Reading the interface between a nanobody and a CHRD domain protein

A phenylalanine on a short helix, right beside a proline, is the landmark of this site on a CHRD domain-containing protein from Bacteroidota. Around it lie small hydrophobic side chains and loops rich in acidic residues. The binder is a 120-residue nanobody, and both chains are numbered sequentially, without an antibody scheme. All structures and binding effects here are predictions from modelled interfaces, not measurements.

Target: MHKNFLLLPLLALLLAFTACEKEEYTISEPESQSFKTNDLAKAHKTKDRYVADLMSLNNSGVMGQAILTLEDGMLTVHIEASGMVPNVAHAQHIHGHTDSPRASVCPPPAADTNDDGMISVAEGVPFYGGILLALTPFPVADADGNIDYTNTFEYTGDLGQLQKRVIVLHGGNFDGEFIPSLPVACGKISVKK

Starting nanobody: EVQLVESGGGLVQAGGSLRLSCAASGFIPSRNIFTWYRQAPGKEREWVAAITGRGKTAYADSVKGRFTISRDNSKNTVYLQMNSLKPEDTAVYYCNVWIILDDLGVKQYWGQGTQVTVSS

Folding the sequences together gives this model.
């Protein structure tokens, strides 16, 4: 009797084993989204307002506020912040969890898993989740380290309930080097009357 | 492959205590975060507590001062000591581990959960 039949069960087992690792992902910028508003238009005929107070991460000194307005399937995001590294573009995102229904939180100081003195993007993911919307075009901070950003996006079901999301600002200095991905501020989005 | 199994749930009266365990099998790299989440009926899952491979801890405000997360690396097990329990703590408690692969990459595993019921 040849051993060829014993290999088929082992191969099938290996294939089933690899299917169990579905939650590995690299944090990346989502594609720019251009949507039709018809799926959500009726749900958003009223004007809803949200606020996020942006508090410093990684001792960046960044502070600010976001105001979000949802009206007629369109999301307008206004961000003012100070303490940004001057004269460079700063990535900024709405973050959330997509693997199970849960609200995001901003990462606690303990999230620094290797004690290198910073919370990396990956170390923040357990708390704020992945990128749901890139708030483009990314603003360039002025010479005083300030941003004043406004843009309007199509609102999609992928964002879900905004009060379950956080806003993260990126780009800061660490050990004498500008790190474009470094989380520098985070704020949980809450409903505003 | 990592597998997580929660235990220690049950029925307890308000003011009581329970200790949950999360036994991990498989290799867990040193850069990790074990996290407890909970989900009450009809509610979304919420973060409760976290502990890193180096033993740093963090807690949600709703449990701070009442719950303590700890780990025993020799047993590959994480614990959640829950004291001064309230009916609002009633939920299925899930263990999770986040493995930090690099500055941008993560991987996570979930346990199946253990029920905690706090009676008034």
């Amino acid at each position: 009797m040849h051993k060829n039949f014993l290999l088929l069960p082992l191969l099938a087992l290996l294939l089933a084993f690899t299917a169990c690792e579905k939650e590995e992902y690299t944090i990346s910028e989502p594609e720019s989204q251009s949507f039709k508003t018809n799926d959500l238009a009726k749900a958003h005929k009223t004007k809803d307002r949200y606020v996020a107070d942006l508090m410093s991460l990684n001792n960046s000194g960044v502070m600010g506020q976001a105001i979000l307005t949802l009206e007629d399937g369109m999301l307008t995001v206004h961000i003012e912040a100070s303490g940004m590294v001057p004269n460079v573009a700063h990535a900024q995102h709405i973050h959330g969890h997509t693997d199970s229904p849960r609200a995001s939180v901003c990462p606690p100081p303990a999230a620094d898993t290797n004690d290198d003195g910073m919370i990396s993007v990956a170390e923040g993911v357990p708390f704020y989740g992945g990128i749901l919307l890139a708030l483009t075009p990314f603003p360039v901070a002025d010479a005083d380290g300030n941003i004043d950003y406004t843009n309007t996006f199509e609102y999609t079901g992928d964002l879900g309930q905004l009060q379950k999301r956080v806003i993260v600002l990126h780009g800061g200095n660490f050990d004498g080097e500008f790190i474009p991905s470094l989380p520098v501020a985070c704020g949980k989005i809450s409903v505003k009357k | 492959e990592v597998q997580l199994v929660e235990s220690g749930g049950g029925l307890v009266q308000a003011g009581g205590s329970l200790r949950l365990s999360c036994a991990a099998s498989g290799f867990i790299p040193s850069r990790n975060i074990f996290t407890w989440y909970r989900q009450a009926p009809g509610k979304e899952r919420e973060w409760v507590a976290a502990i890193t491979g180096r033993g740093k801890t963090a807690y949600a405000d709703s449990v701070k001062g009442r719950f303590t997360i700890s780990r025993d690396n020799s047993k590959n097990t994480v614990y959640l000591q829950m004291n001064s329990l309230k009916p609002e703590d009633t939920a299925v408690y899930y263990c999770n581990v986040w493995i930090i692969l690099d500055d941008l990459g993560v991987k996570q595993y979930w346990g199946q959960g253990t029920q905690v019921t706090v009676s008034s």

At the start, the nanobody's Ile33, Trp47 and Ala50 surround that phenylalanine, the target's Phe127. CDR2 faces the target's Thr113 to Asp115, while CDR3 lies along its Val121 to Pro126. Every change is made in the nanobody, and each mutant is compared with the template, meaning the best design so far.

1. Provided aspartate 103 to arginine and lysine 107 to arginine are present, the binder's hold is predicted to tighten. In CDR3, Asp103 offers only a backbone hydrogen bond to the target's Ala122. Arginine keeps it, adds another to Val121, and lays its long side chain against Met118 and Ser120. Position 107 has no steady contact either way, so 103 is the likelier contributor. This becomes the template.

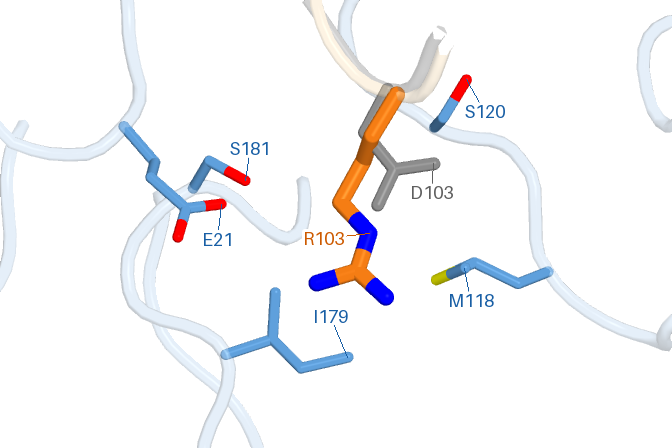
Aspartate 103 to arginine near the target's Met118 and Ser120, with the old binder laid onto the new pose (old side chain gray, new orange, target residues blue). The close-ups each come from a single predicted structure, whose polar contacts are dashed; the discussion ignores those that don't recur across predictions.

2. Swapping in threonine 52 to serine and glycine 105 to serine leaves a stronger predicted binder. In CDR2, position 52 gives up the target's Thr113 and merely brushes Ala110. Ser105 grazes Ile27 as well as Ala122. Elsewhere, the binder's Ile33 picks up Phe127 and its Tyr37 hydrogen-bonds to Arg102, though Arg103 loses its bond to Val121. The benefit may therefore be indirect. Both serines carry forward.

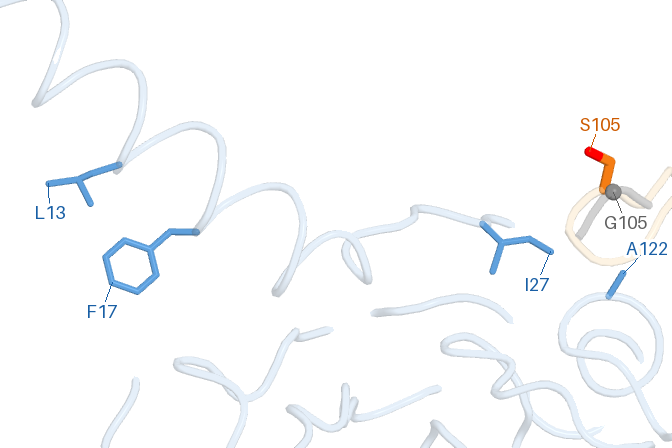
Glycine 105 to serine, with the target's Ile27 and Ala122.

3. Under serine 52 to threonine and leucine 104 to isoleucine, modelled binding is far worse. Thr52 regains the target's Thr113, but the new Ile33 and Tyr37 contacts disappear. Where Leu104 rests against the target's Val121, isoleucine only skims it and its neighbours. Earlier templates accommodate Thr52, so I suspect that branching close to the backbone fits poorly at 104. The template stays.

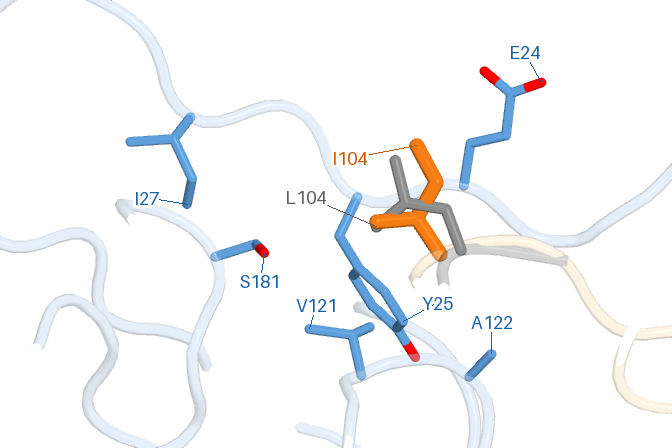
Leucine 104 to isoleucine, with the target's Val121, Ala122 and Ser181.

4. The combination of asparagine 32 to arginine, serine 105 to asparagine, valine 106 to methionine and glutamine 108 to tryptophan is predicted to reduce affinity sharply. In the template, Val106 sits against the target's Ala122 and Val125, Gln108 hydrogen-bonds to Asp99, and the other two make glancing contacts. Every replacement is larger, so crowding is plausible, but the mutant has no reliable pose to inspect. It is dropped.

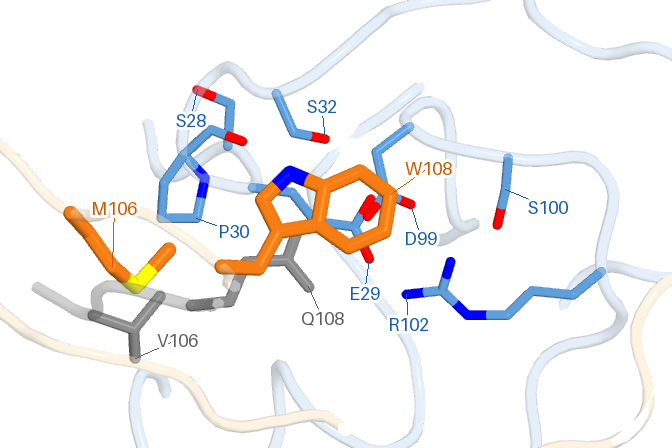
Glutamine 108 to tryptophan and valine 106 to methionine, laid onto the template's pose near the target's Asp99, Ser100 and Arg102.

5. Here's what lysine 56 to tryptophan and arginine 103 to methionine do in the model: they lower affinity. Trp56 reaches the target's Pro108, Thr113 and Phe127, but sacrifices the lysine's salt bridge to Asp115. Met103 keeps the arginine's contacts without its charge. The pose shifts, pulling the binder's Arg31 and Ile33 off Thr113. Extra hydrophobic contact apparently does not repay these losses, and neither change is kept.

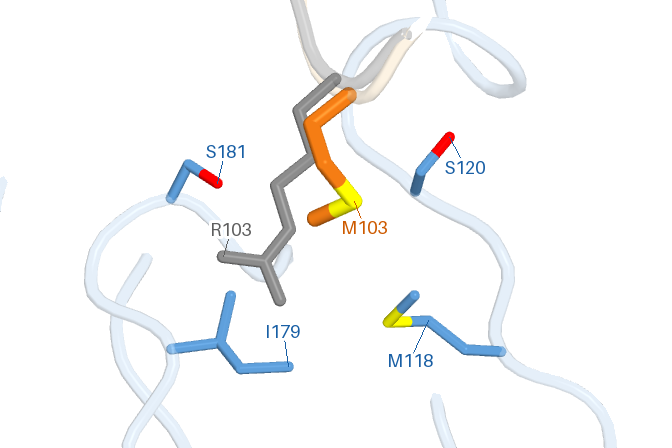
Arginine 103 to methionine beside the target's Met118 and Ser120, with the old binder laid onto the new pose.

6. Should the binder carry alanine 50 to leucine and arginine 103 to leucine, its computed affinity falls steeply. Leu50 touches the target's Phe127 just as alanine does, gaining no partner for its bulk. Leu103 keeps the backbone bond to Ala122 but loses Met118 and Ser120, and the framework's Trp110 leaves the target's Arg102. Either leucine could be responsible, and both are discarded.

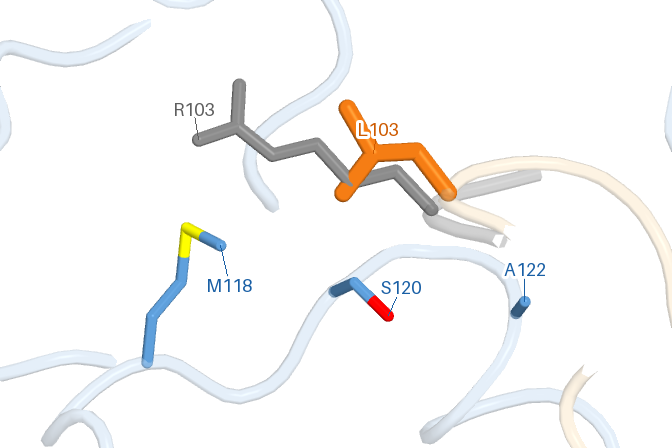
Arginine 103 to leucine near the target's Met118, Ser120 and Ala122, with the old binder laid onto the new pose.

7. Provided leucine 104 to methionine and valine 106 to alanine are present, the modelled hold tightens. Flexible, unbranched Met104 keeps the target's Val121, adds Ile27 and Ser181, and forms a backbone hydrogen bond with Ile27. Ala106 trades contact with Ala122 and Val125 for a backbone bond to Tyr25, while the binder's Leu101 meets Glu24. Together they seem to let CDR3 settle along the target's strand. This is the new template.

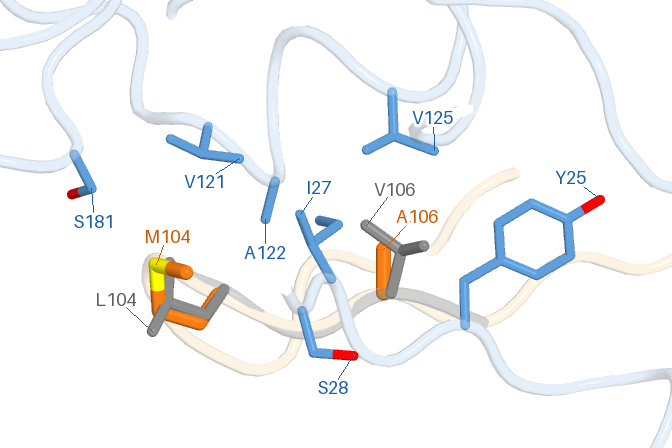
Leucine 104 to methionine and valine 106 to alanine, with the target's Tyr25, Ile27, Val121 and Ser181.

8. Swapping in isoleucine 33 to leucine, lysine 56 to asparagine, methionine 104 to lysine and serine 105 to leucine gives a much weaker predicted binder. In CDR1, Leu33 keeps the target's Pro126 and Phe127 but loses Ala111 and Thr113. Asn56 reduces the Asp115 salt bridge to a hydrogen bond. Lys104 retains its backbone bond but none of methionine's packing, perhaps because a charge suits Ile27 and Val121 poorly. Position 105 touches Thr26 either way. The losses cannot be separated, and the template stands.

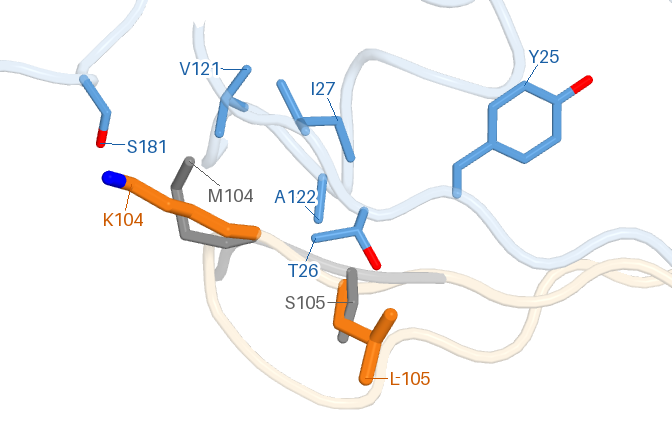
Methionine 104 to lysine and serine 105 to leucine, with the target's Thr26, Ile27 and Val121.

9. Under glycine 53 to serine and arginine 54 to alanine, predicted binding is essentially unaffected. Arg54's contact with the target's Asn114 and salt bridge to Asp115 vanish. In exchange, Ser53 and the backbone of Ala54 hydrogen-bond to the backbone of Thr113, and Ser52 engages Ala110 and Thr113. Short hydrogen bonds appear to compensate for the ion pair. The template is unchanged.

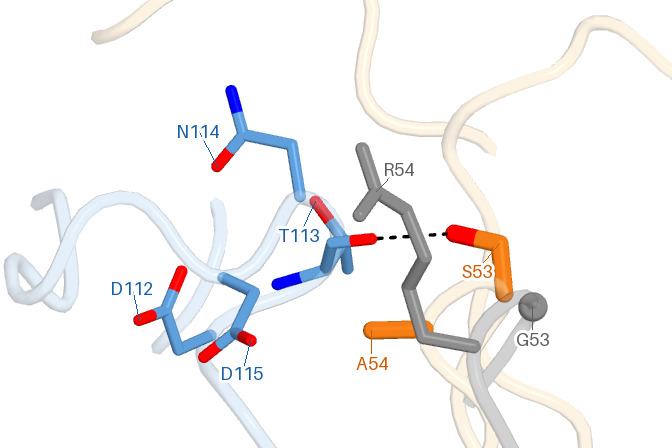
Arginine 54 to alanine and glycine 53 to serine, facing the target's Asp112 to Asp115.

10. Tryptophan 98 to methionine with isoleucine 100 to asparagine, compared with the template, is predicted to cut affinity heavily. These CDR3 residues normally cover the target's helix, Trp98 on Val125 and Pro126 as well as nearby Tyr25, and Ile100 on Ala122 and Glu123. No dependable pose emerges, but losing a broad ring and making its neighbour polar plausibly undermines the hydrophobic centre. Both originals stay.

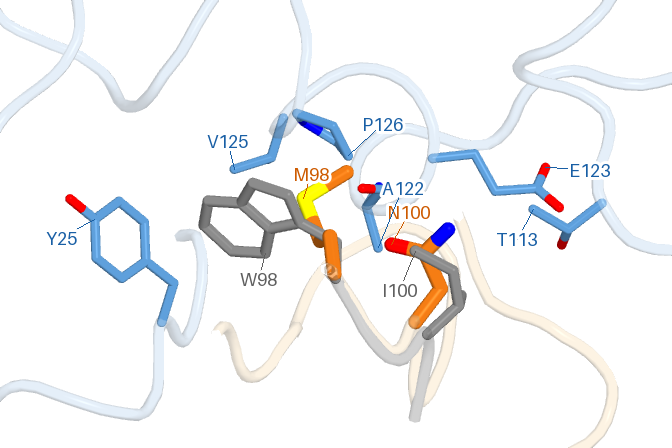
Tryptophan 98 to methionine and isoleucine 100 to asparagine, laid onto the template's pose by the target's Tyr25, Ala122, Val125 and Pro126.

11. Here's what arginine 54 to serine and arginine 103 to leucine do to computed affinity: they lower it greatly. Ser54 hydrogen-bonds to the target's Asp115 in place of the salt bridge. Leu103 again misses Met118 and Ser120, and the binder's Ile33, Tyr37 and Met104 each lose a contact. Since mutant 9 manages without Arg54, suspicion leans toward the leucine. Nothing carries forward.

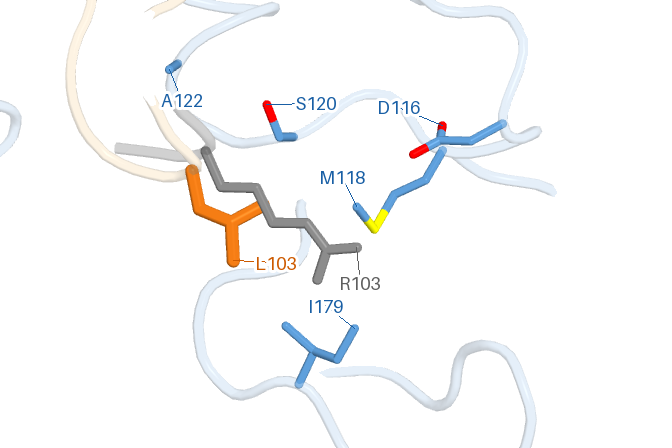
Arginine 103 to leucine, with the target's Met118, Ser120 and Ala122.

12. Should the binder carry arginine 54 to tyrosine and alanine 58 to tyrosine, its predicted affinity drops a long way. Tyr54 lies against the target's Thr113 and Asn114 but abandons Asp115, while Tyr58 meets Pro108 as alanine already does. Two rings may be too much for this face of CDR2, though the contacts do not explain so large a drop. The mutant is set aside.

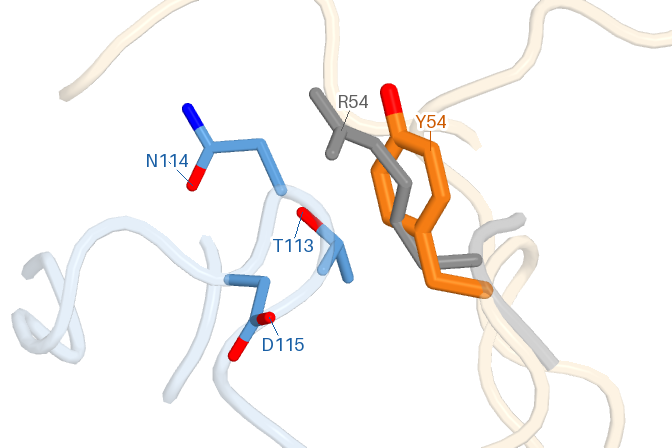
Arginine 54 to tyrosine, with the target's Thr113, Asn114 and Asp115.

13. With isoleucine 100 to valine and tyrosine 109 to asparagine present, the hold is expected to loosen considerably. Valine, one carbon shorter, keeps the target's Glu123 but loses Ala122. Asn109 bonds to the backbone of Glu21, where tyrosine has no steady contact. However, the binder's Arg107 loses the salt bridge it now makes with Glu24, and Trp110 its bond to Asp99, suggesting a disturbed CDR3. The template remains.

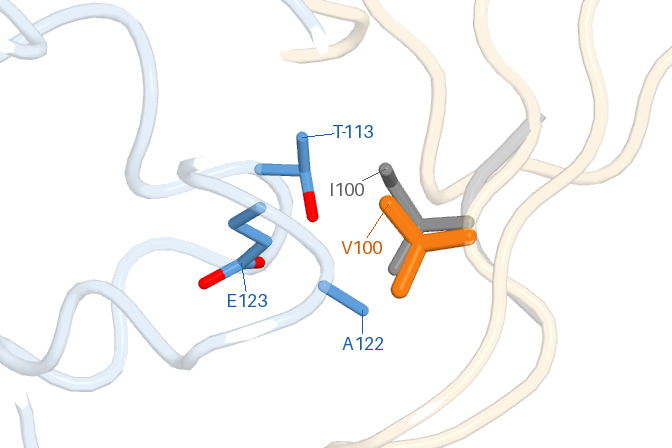
Isoleucine 100 to valine, with the target's Thr113, Ala122 and Glu123.

14. Swapping in arginine 54 to glycine and arginine 103 to aspartate leaves a weaker binder in the model. Gly54 makes no steady contact. Asp103 keeps the target's Ser120 and the Ala122 backbone bond, but loses Met118. Removing two positive charges and adding a negative one probably suits this acidic surface badly, although the milder drop than in mutant 11 suggests charge is only part of it. Neither change is adopted.

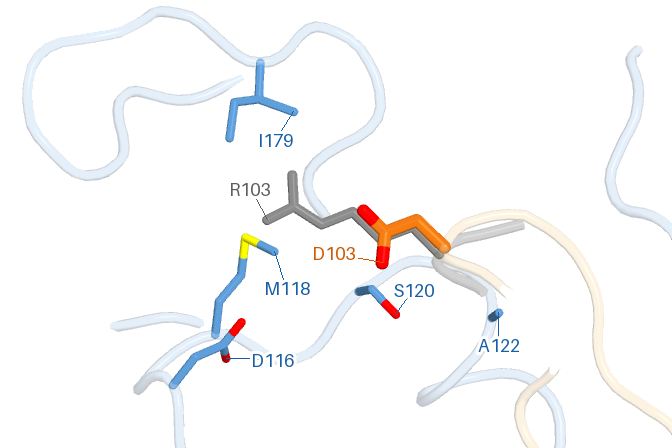
Arginine 103 to aspartate, with the target's Asp116, Met118 and Ser120.

15. Under lysine 56 to glutamine and tyrosine 109 to arginine, computed binding is much worse. Gln56 still touches the target's Ala110 but cannot form a salt bridge with Asp115. Arg109 only brushes Glu23, and the binder's Arg107 again loses Glu24, as in mutant 13. Tyr109 may thus help position CDR3 without gripping the target itself. The template stays.

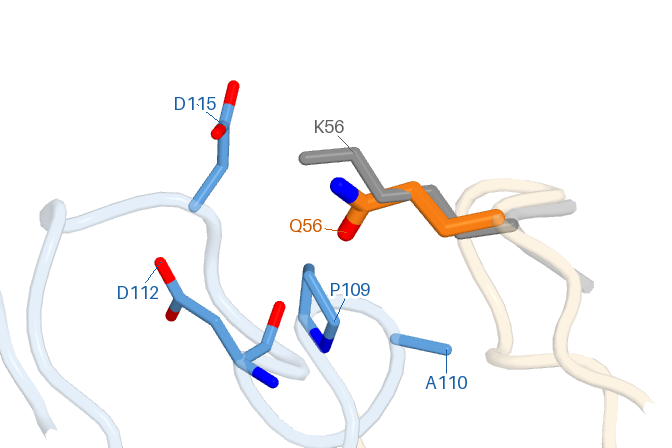
Lysine 56 to glutamine, with the target's Ala110, Asp112 and Asp115.

16. The set of asparagine 32 to threonine, alanine 50 to serine, glycine 53 to serine and arginine 54 to alanine is predicted to enhance affinity. Positions 52 to 54 reproduce mutant 9's hydrogen bonds to the target's Ala110 and Thr113. That mutant only breaks even, which points to Thr32, Ser50 or both as the difference. Yet Thr32 still grazes Thr113 and Ser50 still meets Phe127, so the contacts leave the gain unexplained. All four enter the template.

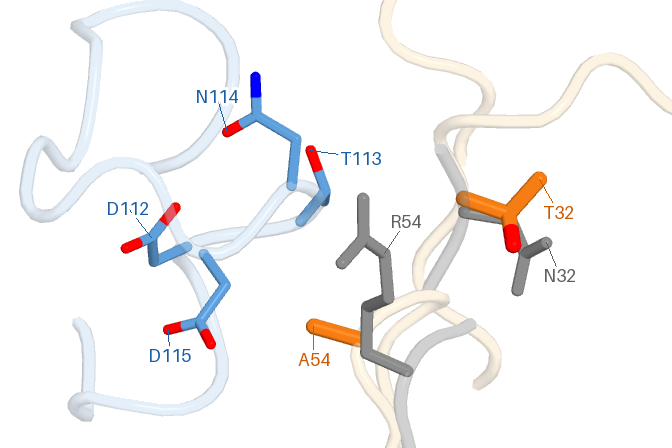
Arginine 54 to alanine and asparagine 32 to threonine, with the target's Asp112 to Asp115.

17. Here's what arginine 31 to lysine, serine 50 to threonine, arginine 103 to leucine and arginine 107 to tyrosine do: they lower predicted affinity drastically. In the template, Arg31 hydrogen-bonds to the target's Thr113 and pairs with Glu123, Ser50 abuts Phe127, Arg103 covers Met118 and Ser120, and Arg107 pairs with Glu24. All are put at risk together, and without a trustworthy pose none can be singled out. The mutant is dropped.

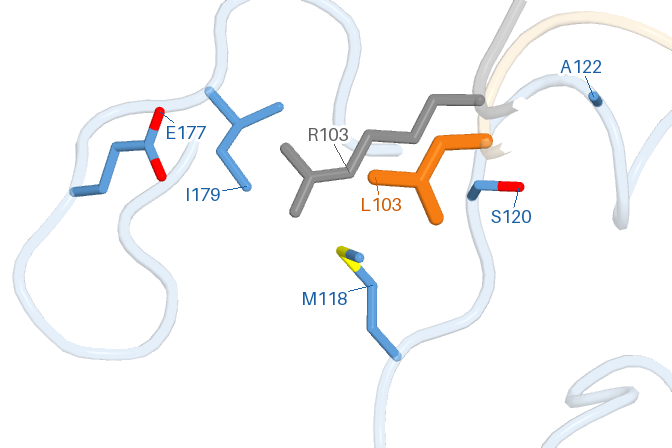
Arginine 103 to leucine, laid onto the template's pose near the target's Met118, Ser120 and Ala122.

The best design overall is mutant 16, which also inherits the changes of mutants 1, 2 and 7. It is predicted to bind far better than the starting nanobody.

Final nanobody: EVQLVESGGGLVQAGGSLRLSCAASGFIPSRTIFTWYRQAPGKEREWVASISSAGKTAYADSVKGRFTISRDNSKNTVYLQMNSLKPEDTAVYYCNVWIILDRMSARQYWGQGTQVTVSS

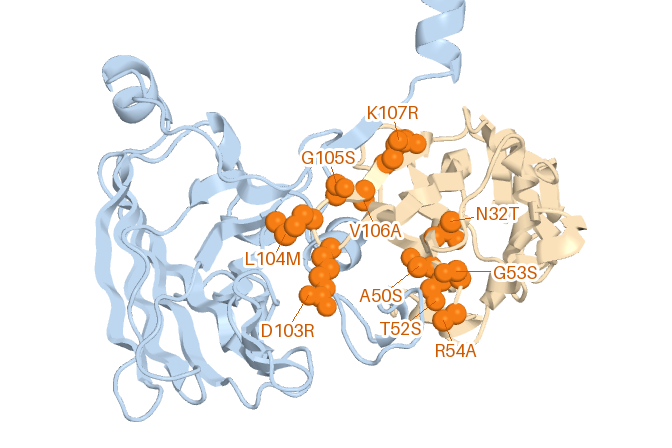
The final complex, with the target pale blue, the binder pale orange and side chains that differ from the start as orange spheres.

So what does this target want? Every mutant combines changes, so the preferences at single positions are inferences. The predictions favor hydrophobic cover over the target's Ala122 to Phe127, supplied by the binder's Ile33, Trp47, Trp98 and Ile100, with flexible Met104 against Val121 and small Ala106 nearby. In CDR2 they favor small side chains at 50, 52 to 54 and 58, with hydrogen bonds to the backbone of the target's Ala110 and Thr113.

Around that centre, they favor long, positive side chains on the binder: Arg31 for the target's Glu123, Lys56 for Asp115, Arg107 for Glu24, and Arg103 lying across Met118 and Ser120. The framework contributes too, with Glu44 pairing with the target's Lys164, and Tyr37 and Trp110 against Arg102.

The predictions argue against added bulk in CDR2, a neutral residue at 56, leucine at 103, isoleucine or lysine at 104, and trimming Trp98 or Ile100. They also favor keeping Tyr109, since both mutants that replace it lose the neighbouring salt bridge to the target's Glu24.